# Nanobody mutations against an Actinomycetota transcriptional repressor

Target, a transcriptional repressor from Actinomycetota: MPRAVPSAAVDEIIDVLRAAGERITTAKRALVSELLGSTAHVTAEELIERVQKVHPDVNKSTIYRILHSLEAHGIVEHVHLGHSAAVYHLSGKTHHHLVCESCGRVQEVPEATLAAIARKLRHDFGFSANLRHFAISGHCETCG

Starting nanobody, numbered sequentially along the chain: EVQLVESGGGLVQAGGSLRLSCVASGITISRAPLAWYRQPPGNERDWVATIIGGLTIYADSVKGRFTVSRDNAKNTLYLQMNSLEPEDTATYYCWDLINKIWGQGTLVTVSS

Co-folded model of the target and the binder:
Amino acid sequence: MPRAVPSAAVDEIIDVLRAAGERITTAKRALVSELLGSTAHVTAEELIERVQKVHPDVNKSTIYRILHSLEAHGIVEHVHLGHSAAVYHLSGKTHHHLVCESCGRVQEVPEATLAAIARKLRHDFGFSANLRHFAISGHCETCG
Amino acid sequence: EVQLVESGGGLVQAGGSLRLSCVASGITISRAPLAWYRQPPGNERDWVATIIGGLTIYADSVKGRFTVSRDNAKNTLYLQMNSLEPEDTATYYCWDLINKIWGQGTLVTVSS
């Protein structure tokens, strides 16, 4: 297995955006870089803060506009974790969570578990579930 | 854990076709940002194609000859390679842009 990670991962996403007719700005590149570098979900406010640390002249309305454009292309998705603000991530990340109502702990659900849940709903109820955008509330082992 | 496993490589004559598969586990491939790369013998890895959301882009050297597709039921990414040329000889890798995971690679040899 190659151990080298391409330094051009940001450039790959940017090339896709350019091919889709998007104008590539400093703000757009910075935002994509922050999204790619994040291993967890981030709020728009966190993204604004991180981009503005490097590019102080980028205003929040620009960040929101870019996020909406990326979402329209299917590159970015958002999800609500309980009653919190929307969080954003690059498409393809697991975005289904178990949320503890007592302590607020969030645990990600493995894709295999989601697939099994979807199959059982289809088998038992004939229902084709859309499991892309939901959180399941309950109590974690500690609070339980 | 995320894993990518390529298959479908082999020996093919110039002008032929071959379809590579990349089977994923630990991610849902339907919208995942994924790419195909290739490494010719003795050379550095070259970008082949990237698929993100509903968008696919190709390197100029393969545009019109190679096609990327997904099979969501099998959680598999495909690379259909047509009109193969000896310069397409390489080990082909599947790449997950988000989790930064490479597959093991599958060797394609195009004979003249």

No measurements underlie this account; every structure and outcome is predicted.

## Design 1: T28I, I52K, I98Y

In the starting binder, the first parent, Thr28 grazes target Gly92 and Glu111. Binder Ile52 in CDR2 packs against target Ile13, Val16 and Ile75, and Ile98 in CDR3 against target Leu90.

The variant's predicted binding is weaker than the parent's. It cannot be placed reliably on the target. Burying a lysine charge in a hydrophobic patch is a plausible cause, though the mutations are not separated.

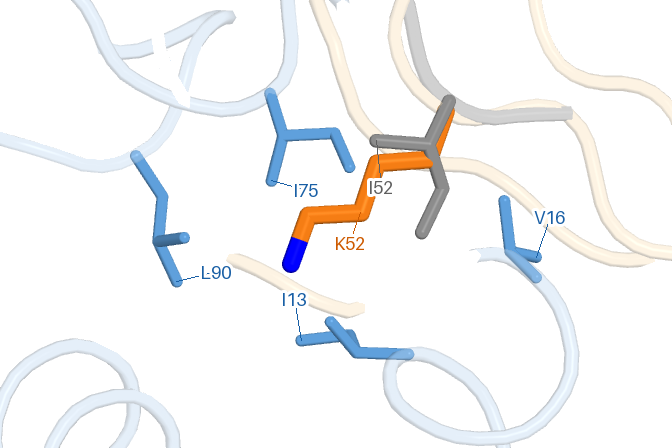
I52K overlaid on the parent's pose near target Ile13, Val16, Ile75 and Leu90, with the old side chain gray, the new one orange and target residues blue. Dashes in these pictures mark polar contacts in a single prediction; some don't hold up in repeat predictions, and the text doesn't count them.

## Design 2: G53M

Binder Gly53 in CDR2 lightly touches target His73 and Gly74.

The variant is predicted to bind less avidly than the parent. Its position on the target is uncertain. This part of the loop may have little room for a side chain, or may need a backbone conformation that glycine favors.

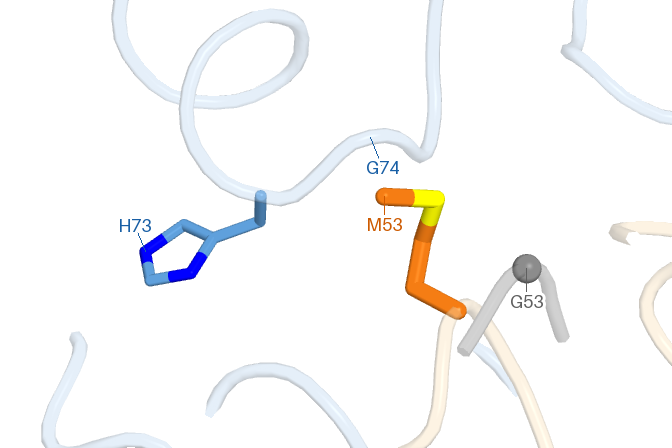
G53M beside target His73 and Gly74.

## Design 3: T28D, I52L, I57V

Binder Thr28 lies at the edge of the CDR1 contact, Ile52 covers the hydrophobic patch, and Ile57 in CDR2 rests on target Asp15 and Val16.

The combination is predicted to be favorable for binding and becomes the parent. Binder Asp28 meets target Arg132, Leu52 keeps the isoleucine's partners, and Val57 touches target Val16 and Ala19. Binder Gly54 gains a backbone hydrogen bond with target His73, and a like-charge approach between binder Arg31 and target Arg132 disappears. Better charge pairing and a better-seated CDR2 may both contribute.

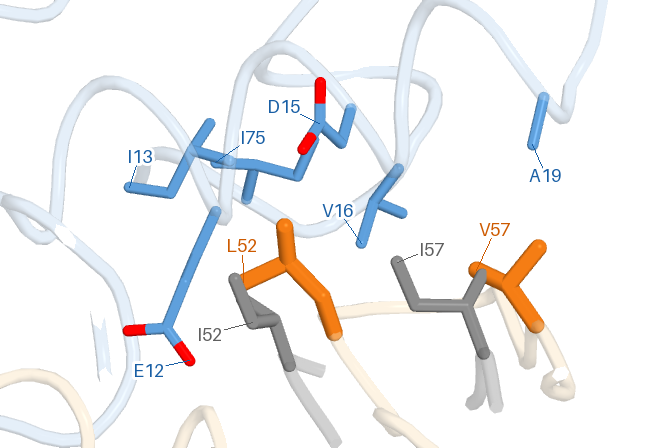
I52L and I57V with target Ile13, Asp15, Val16, Ala19 and Ile75.

## Design 4: L52F, G54P, L55P

Binder Leu52 occupies the hydrophobic patch, Gly54 bonds to the backbone of target His73, and Leu55 packs against target Val16, Ala20 and His73.

This binder is predicted to underperform the parent by a wide margin. No dependable binding geometry emerges. Proline lacks an amide hydrogen and restricts the backbone, so two in succession probably distort CDR2. The phenylalanine's share is unknown.

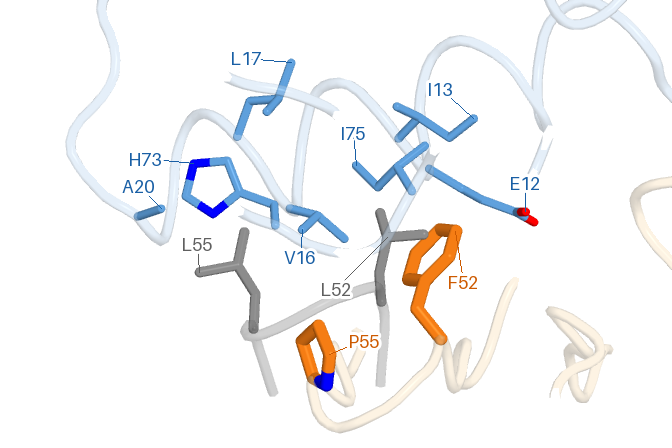
L52F and L55P near target Ile13, Val16, Ala20, His73 and Ile75.

## Design 5: K100R

Binder Lys100 in CDR3 makes no persistent contact with the target.

Computed binding is stronger than the parent's, and K100R is carried forward. Binder Arg100 forms a salt bridge with target Glu12 and a hydrogen bond to the backbone of target Pro6, while binder Val57 adds contact with target Ala20. Since the charge is unchanged, the gain probably reflects the reach and multiple hydrogen-bond donors of the guanidinium group.

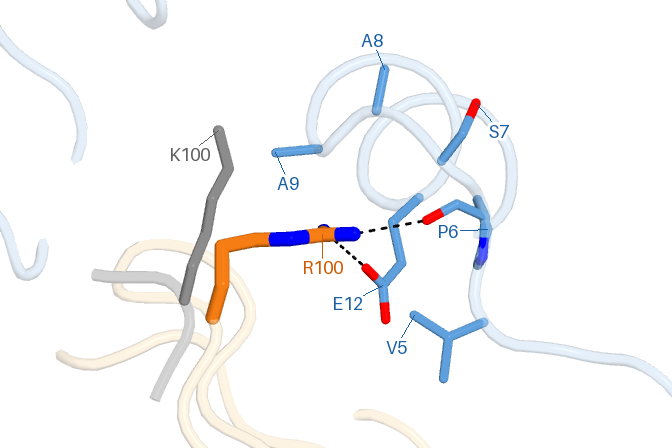
K100R with target Pro6, Ser7, Ala8 and Glu12.

## Design 6: R31T, G53H, L97H

Binder Arg31 in CDR1 forms a salt bridge with target Glu77 and, in this parent, again approaches the like-charged target Arg132. Binder Gly53 skims target His73 through Ile75, and Leu97 in CDR3 rests on target Glu12.

The variant is expected to bind far less avidly than the parent. The model finds no credible placement. Removing the charge that pairs with target Glu77 and enlarging binder position 53 could each be costly.

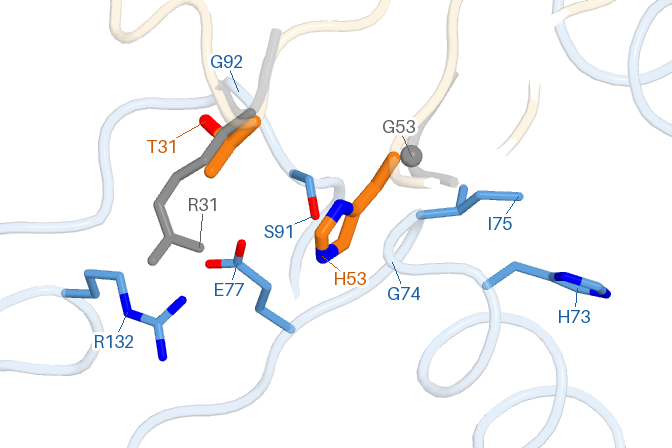
R31T and G53H superimposed on the parent's pose near target His73, Gly74, Glu77 and Arg132.

## Design 7: R31Q, G53V, G54S

Binder Arg31 pairs with target Glu77, while Gly53 and Gly54 run alongside target His73, with Gly54 supplying the backbone hydrogen bond.

These mutations are predicted to be unfavorable for binding. The nanobody shifts, and its Gln31 only brushes target Gly74 and Glu77. Binder Val53 takes over the bond to target His73, leaving Ser54 barely touching target Ala72. Binder Leu52 loses target Ile75, and Val57 loses target Val16. The new contacts apparently do not repay the lost salt bridge and hydrophobic packing.

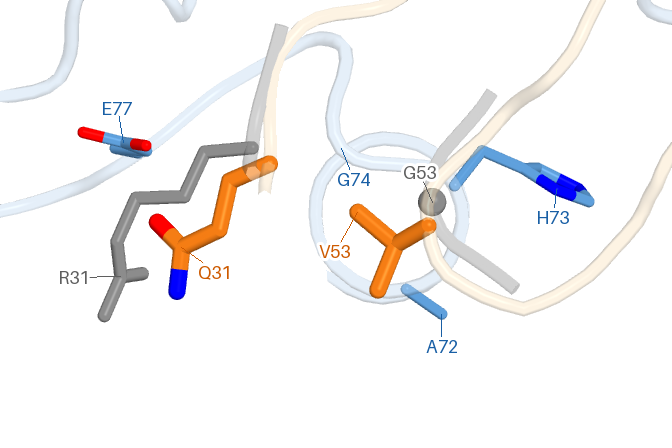
R31Q and G53V near target Ala72, His73, Gly74 and Glu77, with the parent overlaid on the variant's pose.

## Design 8: R31T, T50V, W95Y

Binder Arg31 holds target Glu77, Thr50 in CDR2 touches target Val16, and Trp95 in CDR3 hydrogen-bonds to target Glu12.

In the model, this binder greatly underperforms the parent. Its Val50 and Tyr95 keep their predecessors' partners, but Thr31 only grazes target Gly74. The binder moves, breaking the hydrogen bonds from its Tyr37 to target Glu12 and from Gly54 to target His73. As in designs 6 and 7, the decline accompanies loss of the positive charge at binder position 31, although that change is never isolated.

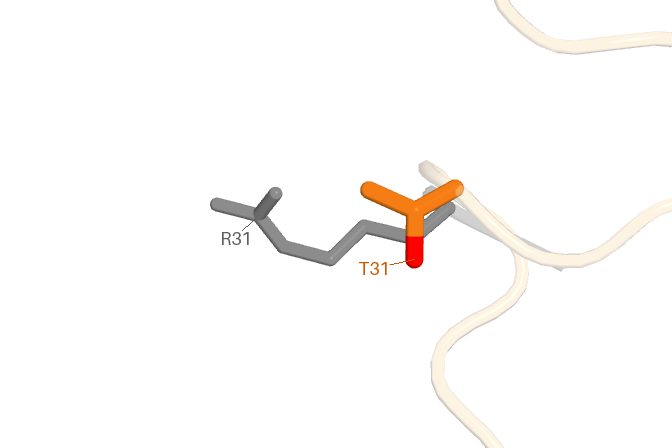
R31T with the parent overlaid on the variant's pose and no target residue near enough to draw.

## Design 9: W95Y

The mutation at binder Trp95, the hydrogen-bond partner of target Glu12, now appears alone.

The variant's modelled binding is weaker than the parent's. Binder Tyr95 hardly touches target Glu12, Arg100 loses its bond to target Pro6, and Leu55 and Val57 each lose some packing. Tyrosine can reach the glutamate, as in design 8, but tryptophan seems to do so while better preserving the rest of the interface.

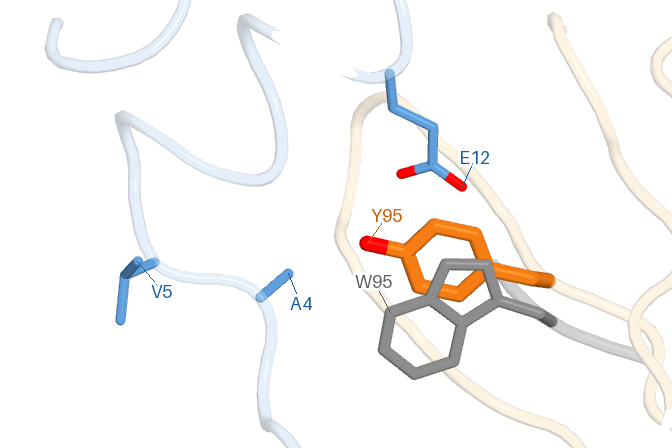
W95Y with target Ala4, Val5 and Glu12.

## Design 10: G54K, L97N, R100N

Binder Gly54 bonds to target His73, Leu97 packs against target Glu12, and Arg100 engages target Pro6 and Glu12.

The variant is expected to bind less avidly than the parent. Binder Lys54 keeps the backbone bond and adds one to target Ala72. In a shifted pose, binder Asn97 bonds to target Arg3 and Leu36, and Asn100 to target Met1. Binder Thr50 and Leu52 both leave target Val16, and Tyr37 releases target Glu12. Contacts with the probably flexible N-terminus seem a poor substitute for the grip on these helix residues.

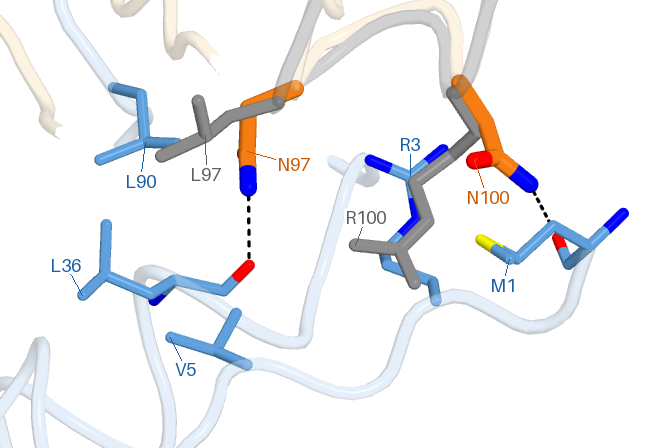
R100N and L97N near target Met1, Arg3, Val5 and Leu36, with the parent overlaid on the variant's pose.

## Design 11: L52N

Binder Leu52 lies against target Ile13, Val16 and Ile75.

L52N is predicted to be strongly unfavorable for binding. The complex has no well-defined arrangement. Asparagine is close to leucine in size, so polarity is the likely problem: its amide would shed water to face side chains that offer no hydrogen bonds.

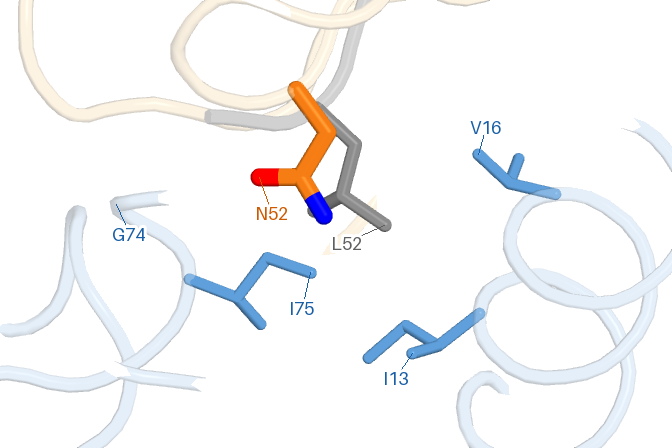
L52N superimposed on the parent's pose near target Ile13, Val16, Gly74 and Ile75.

## Design 12: L52I, L97I, R100K

Binder Leu52 fills the hydrophobic patch, while Leu97 and Arg100 both meet target Glu12. The mutations at 52 and 100 restore the starting residues.

This binder is predicted to underperform the parent. Its Ile52 keeps the leucine's partners and Ile97 adds target Ala9, but Lys100 has no lasting contact and Val57 loses target Ala20. Undoing the gain of design 5 could account for the result.

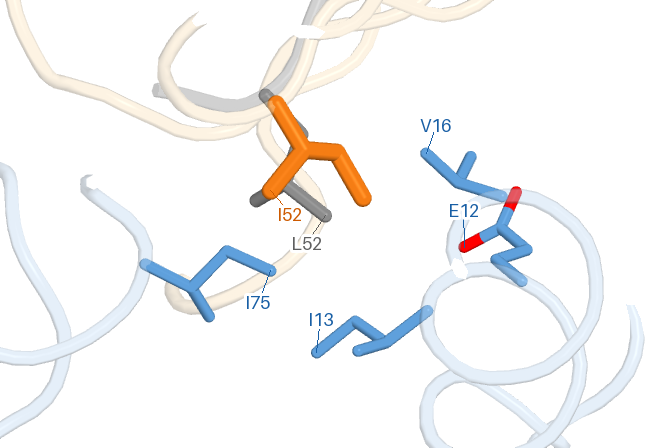
L52I with target Glu12, Ile13, Val16 and Ile75.

## Design 13: L52V

Binder Leu52, which spans target Ile13, Val16 and Ile75, is shortened by one carbon.

Computed binding is weaker than the parent's. Binder Val52 retains target Val16 and Ile75 but misses Ile13, and binder Val57 loses target Ala20. Valine has suitable chemistry but appears too short to cover the patch.

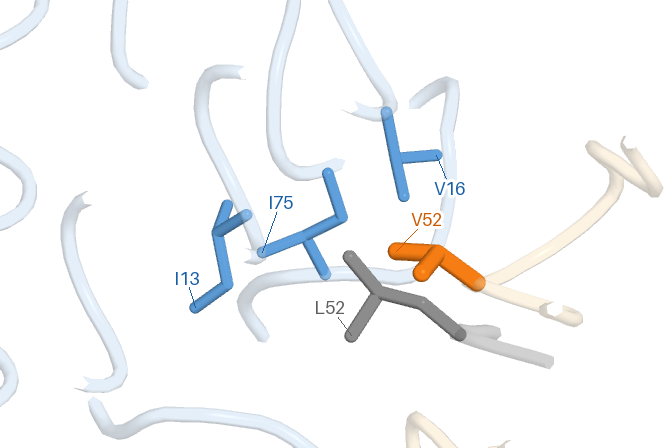
L52V with target Ile13, Val16 and Ile75.

## Design 14: G54R

Binder Gly54 contacts target His73 through its backbone hydrogen bond.

The variant is predicted to bind more avidly than the parent and replaces it. Binder Arg54 keeps that bond, packs against target His73 and hydrogen-bonds to the backbone of target Ala72. A long cationic side chain plausibly suits the exposed carbonyls at this helix end. Binder Lys54 makes the same contacts in design 10, where the CDR3 mutations may mask a benefit.

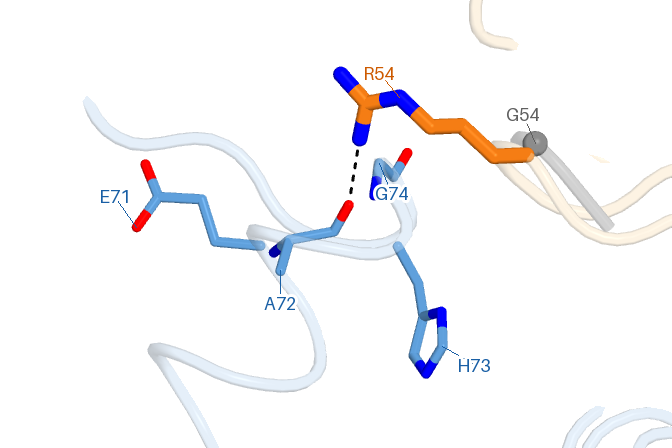
G54R with target Glu71, Ala72, His73 and Gly74.

## Design 15: T50I, L52Y, Y58G

Binder Thr50 and Leu52 both touch target Val16, with Leu52 also covering target Ile13 and Ile75. Binder Tyr58 in CDR2 has no regular target partner.

The set is predicted to be unfavorable for binding. Binder Ile50 stays on target Val16. Binder Tyr52 leaves that valine, keeps both target isoleucines and hydrogen-bonds to the backbone of target Ile75 and Ser91, while binder Arg31 loses contact with that serine. An aromatic ring therefore fits, but may cover the patch less well. Binder Gly58 still touches nothing on the target, though it could loosen the fold.

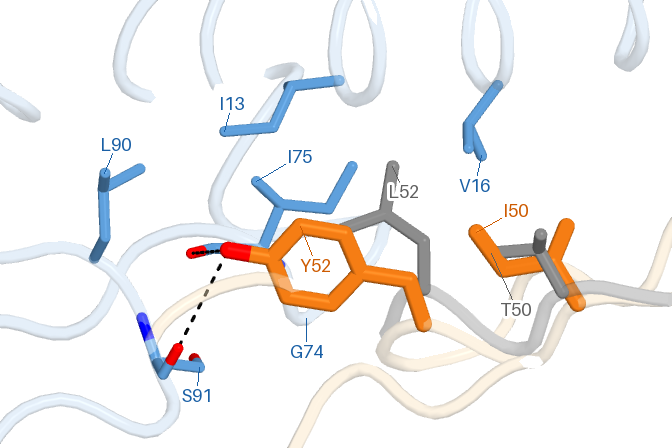
L52Y and T50I with target Ile13, Val16, Ile75 and Ser91.

## Design 16: G26Q, D28W, T50Y

Binder Gly26 in CDR1 grazes target Thr94 and Glu111, Asp28 now forms a salt bridge with target Arg132, and Thr50 rests on target Val16.

This binder is expected to underperform the parent. Its Gln26 remains peripheral, Trp28 touches target Arg132 without the charge pairing, and Tyr50 extends to target Ala19. The pose changes, drawing binder Leu52 away from target Ile13 and Ile75. The added aromatic bulk may cost both the salt bridge and the central packing.

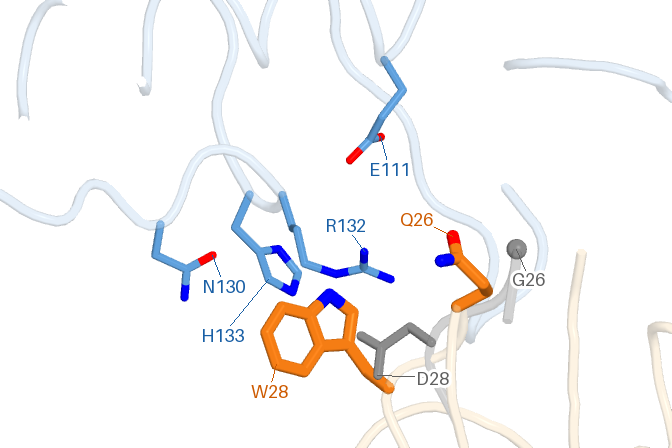
D28W and G26Q near target Glu111, Asn130, Arg132 and His133.

## Design 17: R31K, P33A, N99R

Binder Arg31 forms its salt bridge with target Glu77, packs against target Ser91 and hydrogen-bonds to target His133. Binder Pro33 in CDR1 brushes target Ser91, and Asn99 in CDR3 has no stable contact.

Predicted binding is stronger than the parent's, and all three mutations are retained. Binder Lys31 preserves the salt bridge and gains a backbone hydrogen bond with target Gly92, whose backbone also bonds to binder Arg99. Binder Ala33 makes no lasting contact. Elsewhere, binder Asp46 engages target Pro2 and Arg3, and Leu97 reaches target Ile13. Securing the target loop around Gly92 may explain the gain, but no single mutation can be credited.

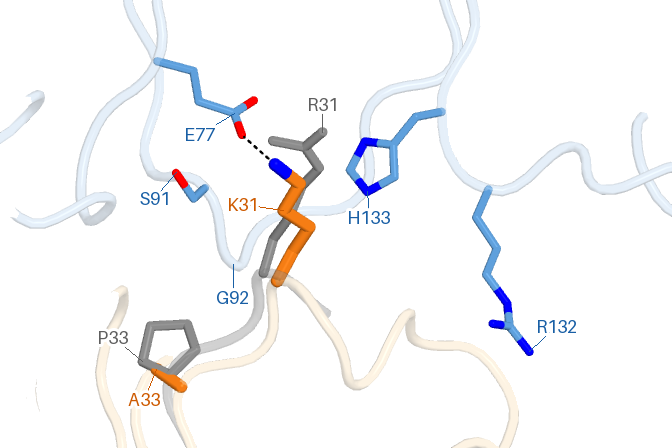
R31K and P33A with target Glu77, Ser91, Gly92, Arg132 and His133.

## The resulting binder

Design 17 is the best overall, with a confidently modelled interface and predicted binding far stronger than that of the starting nanobody. It carries T28D, R31K, P33A, I52L, G54R, I57V, N99R and K100R.

Final sequence: EVQLVESGGGLVQAGGSLRLSCVASGIDISKAALAWYRQPPGNERDWVATILGRLTVYADSVKGRFTVSRDNAKNTLYLQMNSLEPEDTATYYCWDLIRRIWGQGTLVTVSS

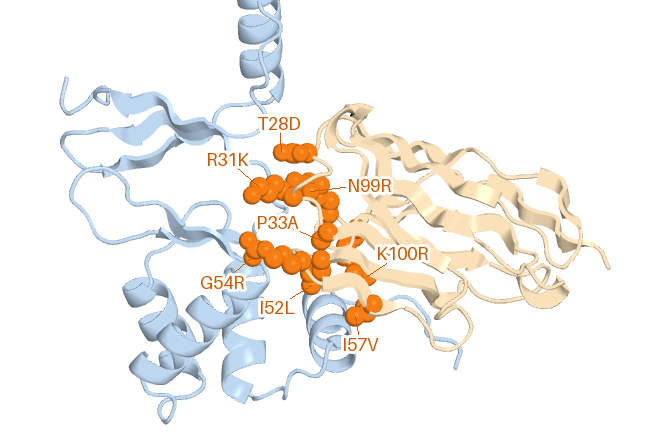
The final complex, with the target pale blue, the binder pale orange and the side chains that differ from the start as orange spheres.

## What the target asks of a binder

The predictions favor an aliphatic CDR2 core. Leucine at binder position 52 covers target Ile13, Val16 and Ile75, supported by binder Thr50, Leu55 and Val57 on target Val16. Glycine is preferred at binder position 53, whereas 54 benefits from arginine directed at the backbone around target Ala72.

Polar contacts flank this core. Target Glu12 is best served by arginine at binder position 100, with hydrogen bonds from binder Trp95 and Tyr37 and packing from Leu97. Across the interface, the favored designs place a positive residue at binder position 31 for target Glu77, aspartate at 28 near target Arg132 and His133, and arginine at 99 beside target Gly92. These last preferences rest on combined mutations and are less certain.

The predictions disfavor a polar or shortened side chain at binder position 52, methionine at 53, and tyrosine at 95. With less certainty, they also argue against prolines at 54 and 55, a neutral residue at 31, and added bulk that pulls CDR2 off the hydrophobic patch.